# A nanobody on a two-strand site: reading an interface edit by edit

The target is a DUF971 domain-containing protein from an Acidobacteriota bacterium; DUF marks a domain of unknown function. The chain shown may be one domain of a longer protein.

Target sequence: MTESYDRQAPETLALTGDNHVLQINWDDAHVSRHRLDALRAECPCAHCQGHSPEQSLNLTPAQFAGIQLTDMAVVGRYAYNLVFSDGHNTGIYTLKILYELPNSA

The binder is a nanobody, a single antibody domain that meets its target mainly through three loops, CDR1, CDR2 and CDR3. Residues in both proteins are numbered sequentially along the chain shown, not by an antibody scheme.

Starting binder sequence: QVQLQESGGGLVQAGGSLRLSCAASGRTFSISSMGWFRQAPGKEREFVAAIGSRGSYTNYADSVKGRFTISRDNAKNTVYLQMNSLKPEDTAVYYCAALARDYDGVYEHYWGQGTQVTVSS

Backbone model:
């Protein structure tokens, strides 16, 4: 059952699936499994959501086949900045986004 | 285990500058990112700045953009926060933070003990 976010916290974050999946075990026993290509395609930043001067993008995971997570930083108590191997570093993924995004792995 | 030790805090007049340092020591697979958080009395800890493992990207809270600069010396495992044009609302305990990854791919969060910054008007 997919739960709505209500202040759950990650207990662990790890790269699994031969470093292609971000797995989060939450304190309510929910488990998130996000392929990195799916996370990259779902990037919440303005450019990826079509709010930039450049053309809006309908991004799909297939466009990011083989993408790697090169860095991850805590930004605030409730978000992570995910940095990908294509150099994209503008995405701030809140805990709500990570919890509510459907599993892709 | 990673240990983080902050230094460089103190008392400064509004409009002044301080430079904070945070040295990381101990054993880890790799330190991915480092950053700074702060907590004023009676308030929640808030994000200030973060820098990636190679120094190639930085993030800043809106309240400090243009005034604070984060930098990193990987040879010394040290992160710095140059704080310019300080305001009384910057008064807080500043905490160094690091995100480190072990051989199993597990990310662990590390925090320093904090250093006090006080900005007088």
């Amino acid at each position: 059952m997919t739960e709505s976010y209500d202040r759950q916290a990650p207990e662990t974050l790890a790269l699994t699936g031969d470093n292609h999946v971000l797995q989060i075990n939450w304190d309510d026993a929910h488990v998130s499994r996000h392929r990195l290509d799916a996370l990259r395609a779902e990037c919440p930043c303005a450019h990826c959501q079509g709010h930039s001067p450049e053309q809006s993008l309908n991004l799909t995971p297939a466009q990011f086949a083989g993408i790697q997570l090169t860095d991850m930083a805590v930004v605030g108590r409730y978000a992570y900045n995910l940095v990908f191997s294509d150099g994209h570093n503008t995405g701030i993924y809140t805990l709500k986004i990570l919890y509510e995004l459907p599993n892709s792995a | 285990q990673v240990q983080l030790q902050e230094s460089g805090g103190g008392l400064v007049q509004a409009g002044g500058s301080l430079r904070l340092s945070c040295a990381a020591s101990g054993r880890t697979f790799s330190i991915s990112s480092m950053g700074w958080f702060r907590q004023a009395p009676g308030k929640e800890r808030e994000f200030v700045a973060a820098i990636g493992s190679r120094g190639s990207y930085t993030n800043y809270a809106d309240s400090v953009k243009g005034r604070f600069t984060i930098s990193r010396d990987n040879a010394k495992n040290t992160v710095y926060l140059q704080m310019n044009s300080l305001k009384p609302e910057d008064t807080a305990v500043y905490y160094c933070a690091a995100l480190a990854r072990d051989y199993d791919g597990v990310y662990e969060h590390y925090w320093g003990q904090g250093t006090q910054v006080t900005v007088s008007s």

Every structure and every change in binding described here was computed, as a structure prediction model's own judgment of each variant's interface, and none was measured.

## The site and the starting interface

The site is built largely from two stretches of target strand, E11 to L15 and T70 to V75, with Y80, N81 and I92 beside them and loop residues such as A9, N19 and G76 at the edges. Much of it is greasy (L13, L15, V74, V75), but it also offers an acid at D71, a base at R77, and exposed backbone groups.

In the starting model, the binder's CDR3 lay along the first stretch. Its G105 and Y107 made backbone-to-backbone hydrogen bonds with the target's L15 and L13, and H109 bonded to Y80. CDR1 and CDR2 covered the second stretch, with S32 and S53 reaching D71. Each variant below was made from the incumbent, the best design so far.

## CDR3 beside the L13–L15 strand

The first variant was Y107W, and its verdict was predicted to be stabilizing for binding. Y107, in CDR3, had packed on L13, L15 and M72 of the target. W107 kept those contacts and the backbone bond with L13, and added A14. Tryptophan's larger aromatic surface probably suits this greasy patch, although the whole pose shifted and other contacts changed too: S32 lost its bond to D71, while N59 gained one to the backbone of V74. Y107W became the incumbent.

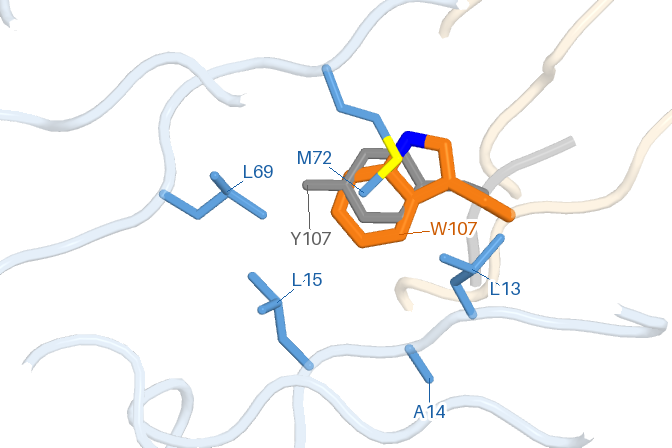
Close-up of Y107W, with the old side chain in gray, the new one in orange and target residues L13, A14, L15, L69 and M72 in blue. Only one of the repeated predictions is pictured each time, with dashes for its possible hydrogen bonds; a bond that most other predictions lack is treated as absent in the text.

The next variant, W107M, tested the same position. In summary, it was a large predicted setback. W107 had been lying across L13, A14, L15 and M72, whereas M107 was given no placement the model could trust. Methionine is greasy but thin and flexible, so the likely loss is the broad, flat ring. The incumbent kept W107.

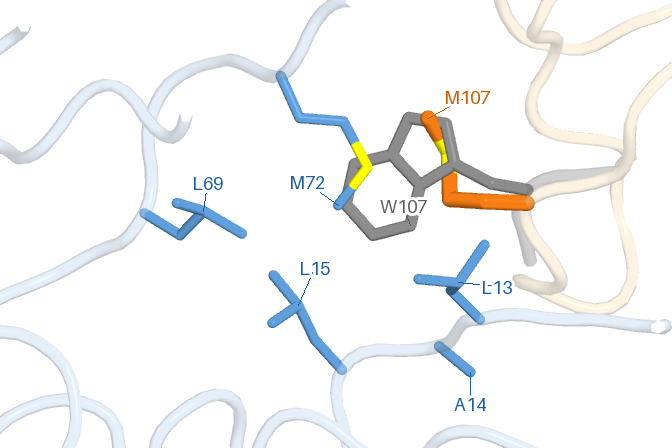
Close-up of W107M, laid onto the earlier design's pose, with target residues L13, A14, L15, L69 and M72.

## The V74 backbone and the Y80 corner

The variant A50T changed CDR2, and predicted binding stayed about where it was. A50 had made only slight contact with the target's V74. T50 packed against V74, and its side chain hydrogen-bonded to that residue's backbone. Meanwhile, N59 of the binder lost its own bond to the V74 backbone and its packing on V75. The new contacts may simply have replaced the old ones. The edit was not carried forward.

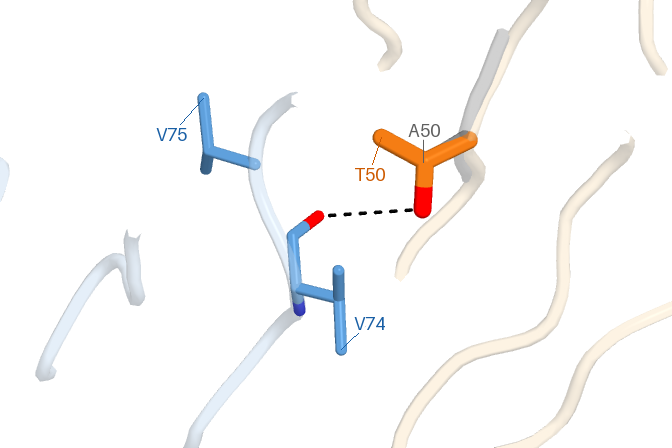
Close-up of A50T, with target residues V74 and V75.

The variant H109E moved to the end of CDR3, and its interface with the target was likely far worse than the incumbent's. H109 had packed on A9 and Y80 and hydrogen-bonded to Y80. With E109 the model reached no dependable arrangement, so no replacement contacts can be described. Glutamate is polar but has no ring and normally carries a negative charge, which may suit this corner poorly. H109 stayed.

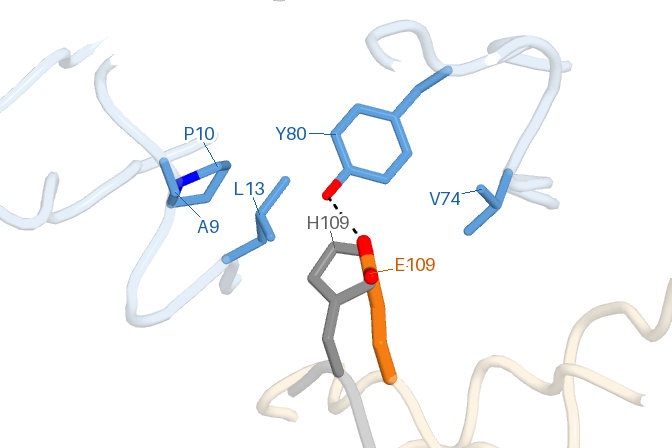
Close-up of H109E, with target residues A9, P10, L13, V74 and Y80.

## CDR1 over D71 to V74

The binder bearing S32N was predicted to outperform the incumbent. S32, in CDR1, had been only grazing D71 and M72 of the target. N32 hydrogen-bonded to D71, and the backbone of the binder's R45 gained a bond to R77. Asparagine is longer than serine and still polar, which probably helps it reach the acid. S32N was carried forward, alongside W107.

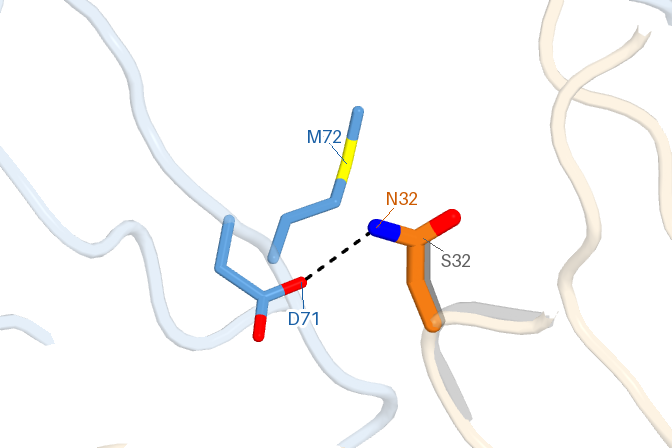
Close-up of S32N, with target residues D71 and M72.

The variant S33T, one residue along, may render the binder far less potent at binding the target than the incumbent. S33 had packed on A73 and V74, with its side chain hydrogen-bonded to the backbone of V74. Threonine keeps the hydroxyl and adds a methyl group, yet T33 could not be placed with confidence. The extra bulk may be what this spot does not tolerate. S33 was retained.

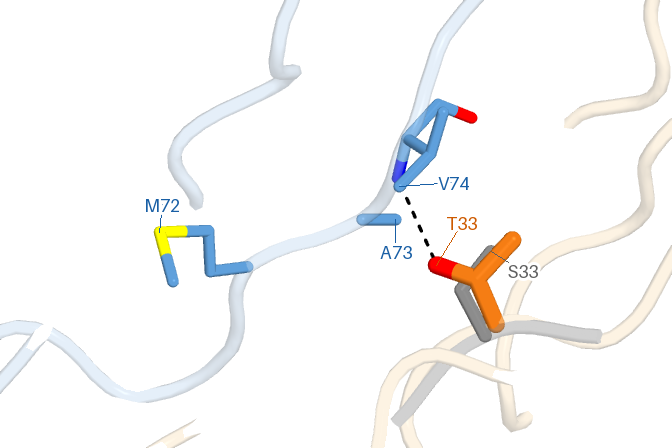
Close-up of S33T, with target residues M72, A73 and V74.

## T12, the V74–G76 edge, and S33 again

For the variant E108P the verdict was strongly destabilizing, again as a prediction. E108 sits in CDR3 between W107 and H109 and had packed on the target's T12. P108 came back without a reliable pose. Proline stiffens the backbone and lacks the hydrogen-bonding N–H of other residues, so it may disturb the loop that positions its neighbors. The incumbent was unchanged.

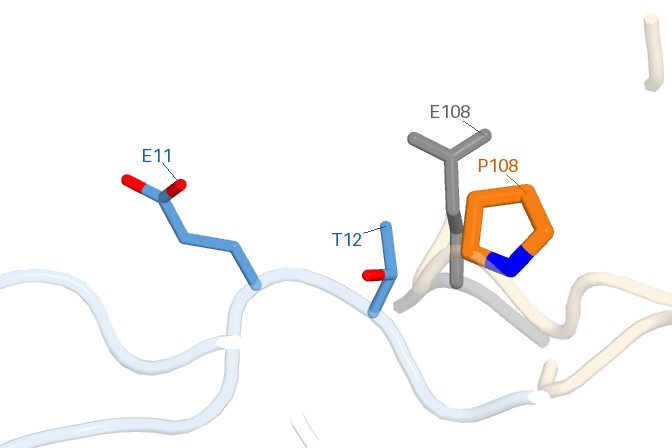
Close-up of E108P, with target residues E11 and T12.

The variant N59H returned to CDR2, and in summary it was a predicted setback, clear but not among the largest. The side chain of N59 had hydrogen-bonded to the backbones of V74 and G76 while packing on V75. H59 kept only the packing, and the binder's H109 lost its contact with A9. The missing polar contacts probably account for much of the drop. N59 remained.

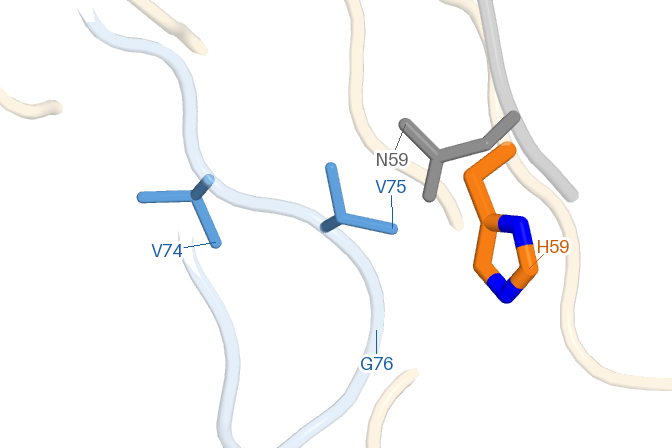
Close-up of N59H, with target residues V74, V75 and G76.

The variant S33H made a second test of position 33 in CDR1, and predicted binding went down sharply. The serine's packing on A73 and V74 and its bond to the V74 backbone were the contacts at stake, and H33 received no pose worth trusting. Histidine is much larger than serine, so crowding is again a reasonable inference. S33 stayed in place.

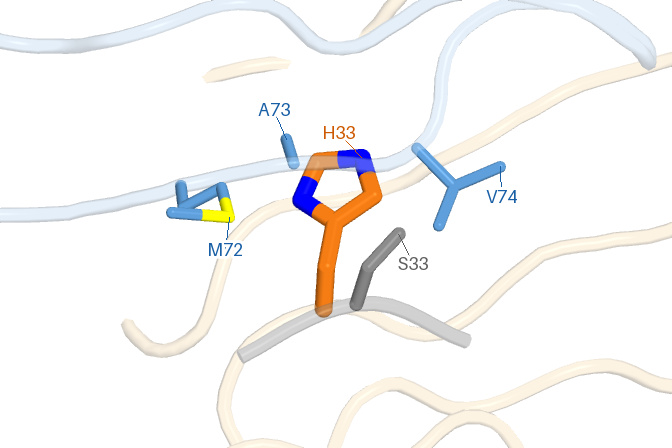
Close-up of S33H, with target residues M72, A73 and V74.

## The CDR3 strand from 105 to 107

The variant W107Y restored the original tyrosine in the present background, and its interface was likely far worse than the incumbent's. Y107 kept the backbone bond with L13 and the packing on L13, L15 and M72, but lost A14. S53 and G105 gained backbone bonds to D71 and L15, while N59 lost its bonds to the V74 and G76 backbones. Tyrosine is aromatic too, so the larger surface of tryptophan seems to matter, though the losses at N59 may share the blame. W107 was kept.

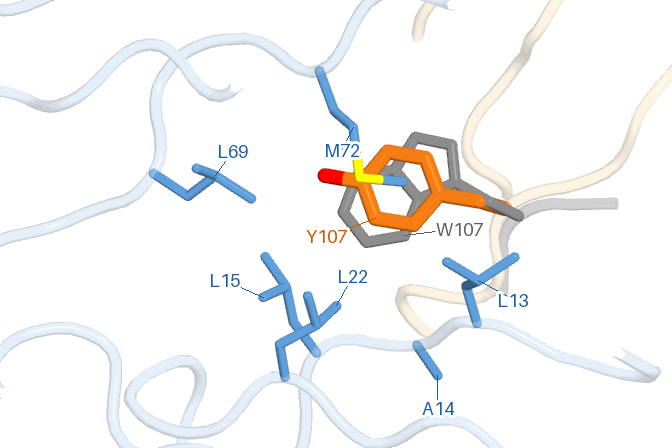
Close-up of W107Y, with target residues L13, A14, L15, L22, L69 and M72.

The binder bearing G105N was predicted to outperform the incumbent. G105, in CDR3, had made only passing contact with L13, A14 and L15 of the target. N105 formed a backbone-to-backbone hydrogen bond with L15, packed on that residue, and hydrogen-bonded to N19. Glycine has no side chain to offer, so the added amide is a likely source of the gain. G105N joined W107 and N32 in the incumbent.

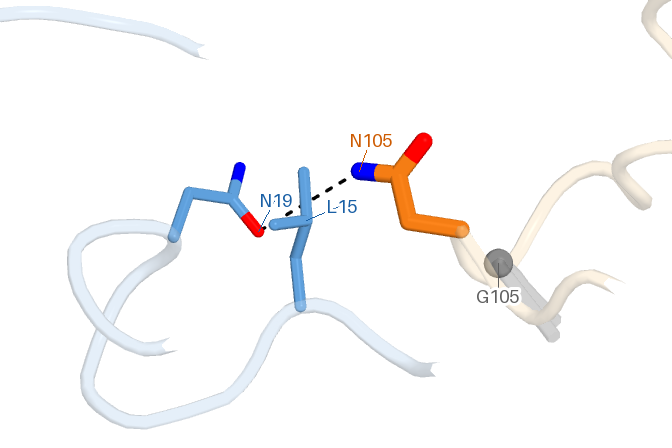
Close-up of G105N, with target residues L15 and N19.

The variant N105F, at the same position, may render the binder far less potent than the incumbent. F105 held on to the backbone bond with L15 but lost the packing there and the bond to N19. Elsewhere, the binder's Y57 let go of V75 and I92. Phenylalanine's side chain cannot hydrogen-bond to N19 as asparagine's did, which probably contributes. N105 stayed.

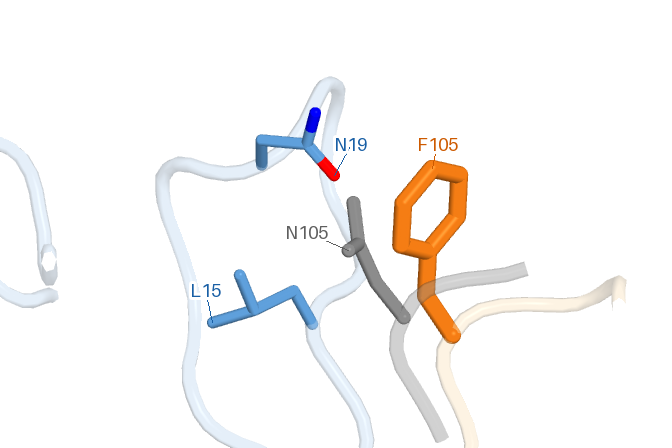
Close-up of N105F, with target residues L15 and N19.

For V106P, between those two positions, the predicted verdict was strongly destabilizing. V106 had packed on the target's T12, and P106 was left without a convincing pose. Proline's rigid backbone may be a poor fit between two residues whose backbones bond to the target strand. The incumbent kept V106.

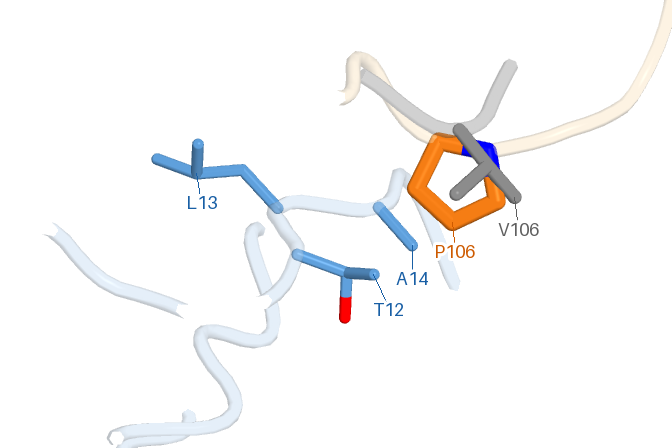
Close-up of V106P, laid onto the earlier design's pose, with target residues T12, L13 and A14.

## CDR2 around V75

The variant Y57S was, in summary, a neutral change by prediction. Y57 had packed on V75, N81 and I92 of the target, and the much smaller S57 held no lasting contact with any of them. The contacts alone do not explain why so visible a loss cost so little. The edit was not adopted, and Y57 remained.

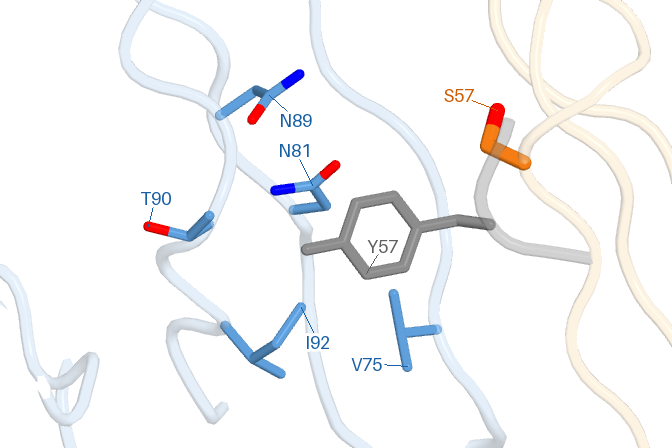
Close-up of Y57S, with target residues V75, N81, N89, T90 and I92.

With the variant N59F, predicted binding went down, by a clear but not extreme margin. As with histidine here, F59 still packed on V75 but lost the side-chain bonds to the backbones of V74 and G76. Y57 gained a bond to N89 and gave up its packing on V75 and I92. Phenylalanine's side chain has no polar group to replace the amide, a likely part of the cost. N59 was kept.

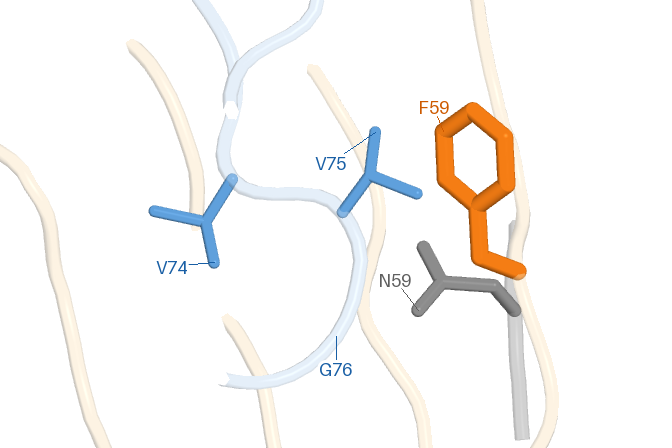
Close-up of N59F, with target residues V74, V75 and G76.

## H109 and its neighbors

The variant H109L gave an interface likely far worse than the incumbent's. H109 had both packed on A9 and Y80 and hydrogen-bonded to Y80, and L109 had no settled position in the model. Leucine is greasy but cannot make that hydrogen bond, so packing ability alone may not be enough. Histidine stayed.

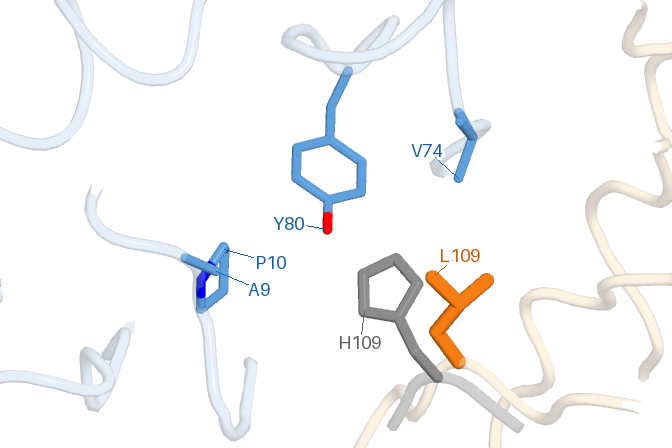
Close-up of H109L, with target residues A9, P10, V74 and Y80.

The binder bearing H109R was predicted to underperform the incumbent by a wide margin. R109 left A9 and Y80 and packed on V74 instead. The binder's S33 lost its contact with V74, and E108 lost T12. Arginine is polar but long, flexible and without a ring, which may be why it did not take over histidine's role. The incumbent stood.

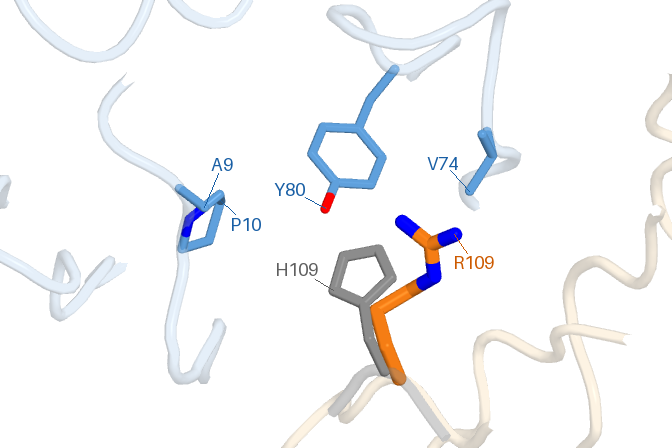
Close-up of H109R, with target residues A9, P10, V74 and Y80.

## The resulting design

The best design overall carries S32N, G105N and Y107W, and is predicted to bind far better than the starting binder.

Best design sequence: QVQLQESGGGLVQAGGSLRLSCAASGRTFSINSMGWFRQAPGKEREFVAAIGSRGSYTNYADSVKGRFTISRDNAKNTVYLQMNSLKPEDTAVYYCAALARDYDNVWEHYWGQGTQVTVSS

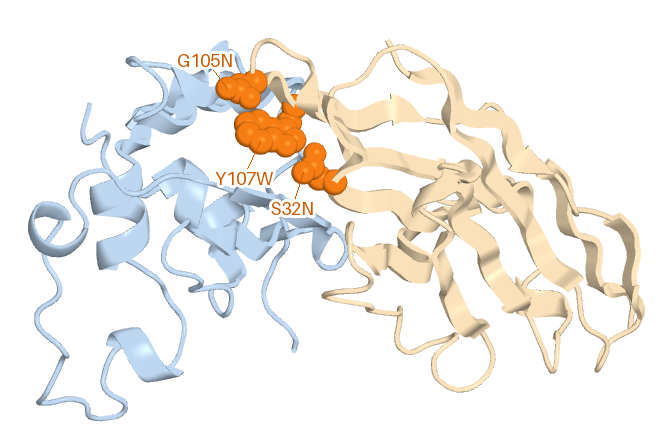
The whole complex, with the target in pale blue, the binder in pale orange, and the side chains that differ from the start, N32, N105 and W107, as orange spheres.

## What this target wants from a binder

The predictions favor a CDR3 that runs along the L13–L15 strand with a broad aromatic residue at 107. Tryptophan was preferred to tyrosine in two backgrounds, and methionine fared badly. At 105 they favor asparagine, which can reach N19, over glycine or phenylalanine. At 109 they favor histidine, which combines a ring with hydrogen bonding to Y80; glutamate, leucine and arginine each supplied only part of that and were all heavily penalized. Proline is best avoided at 106 and 108, though no other replacement was tried at either.

Over the second strand, small and polar is the safer choice. Position 33 favors serine, with threonine and histidine both predicted to be much worse. Position 32 favors asparagine, which can hydrogen-bond to D71. Position 59 favors asparagine, whose side chain bonds to the backbones of V74 and G76; histidine and phenylalanine kept the packing on V75 but lost those bonds.

Positions 50 and 57 look more forgiving, since the single edit tried at each changed little. They also carry a caution: a new contact need not improve predicted binding, and a lost one need not harm it.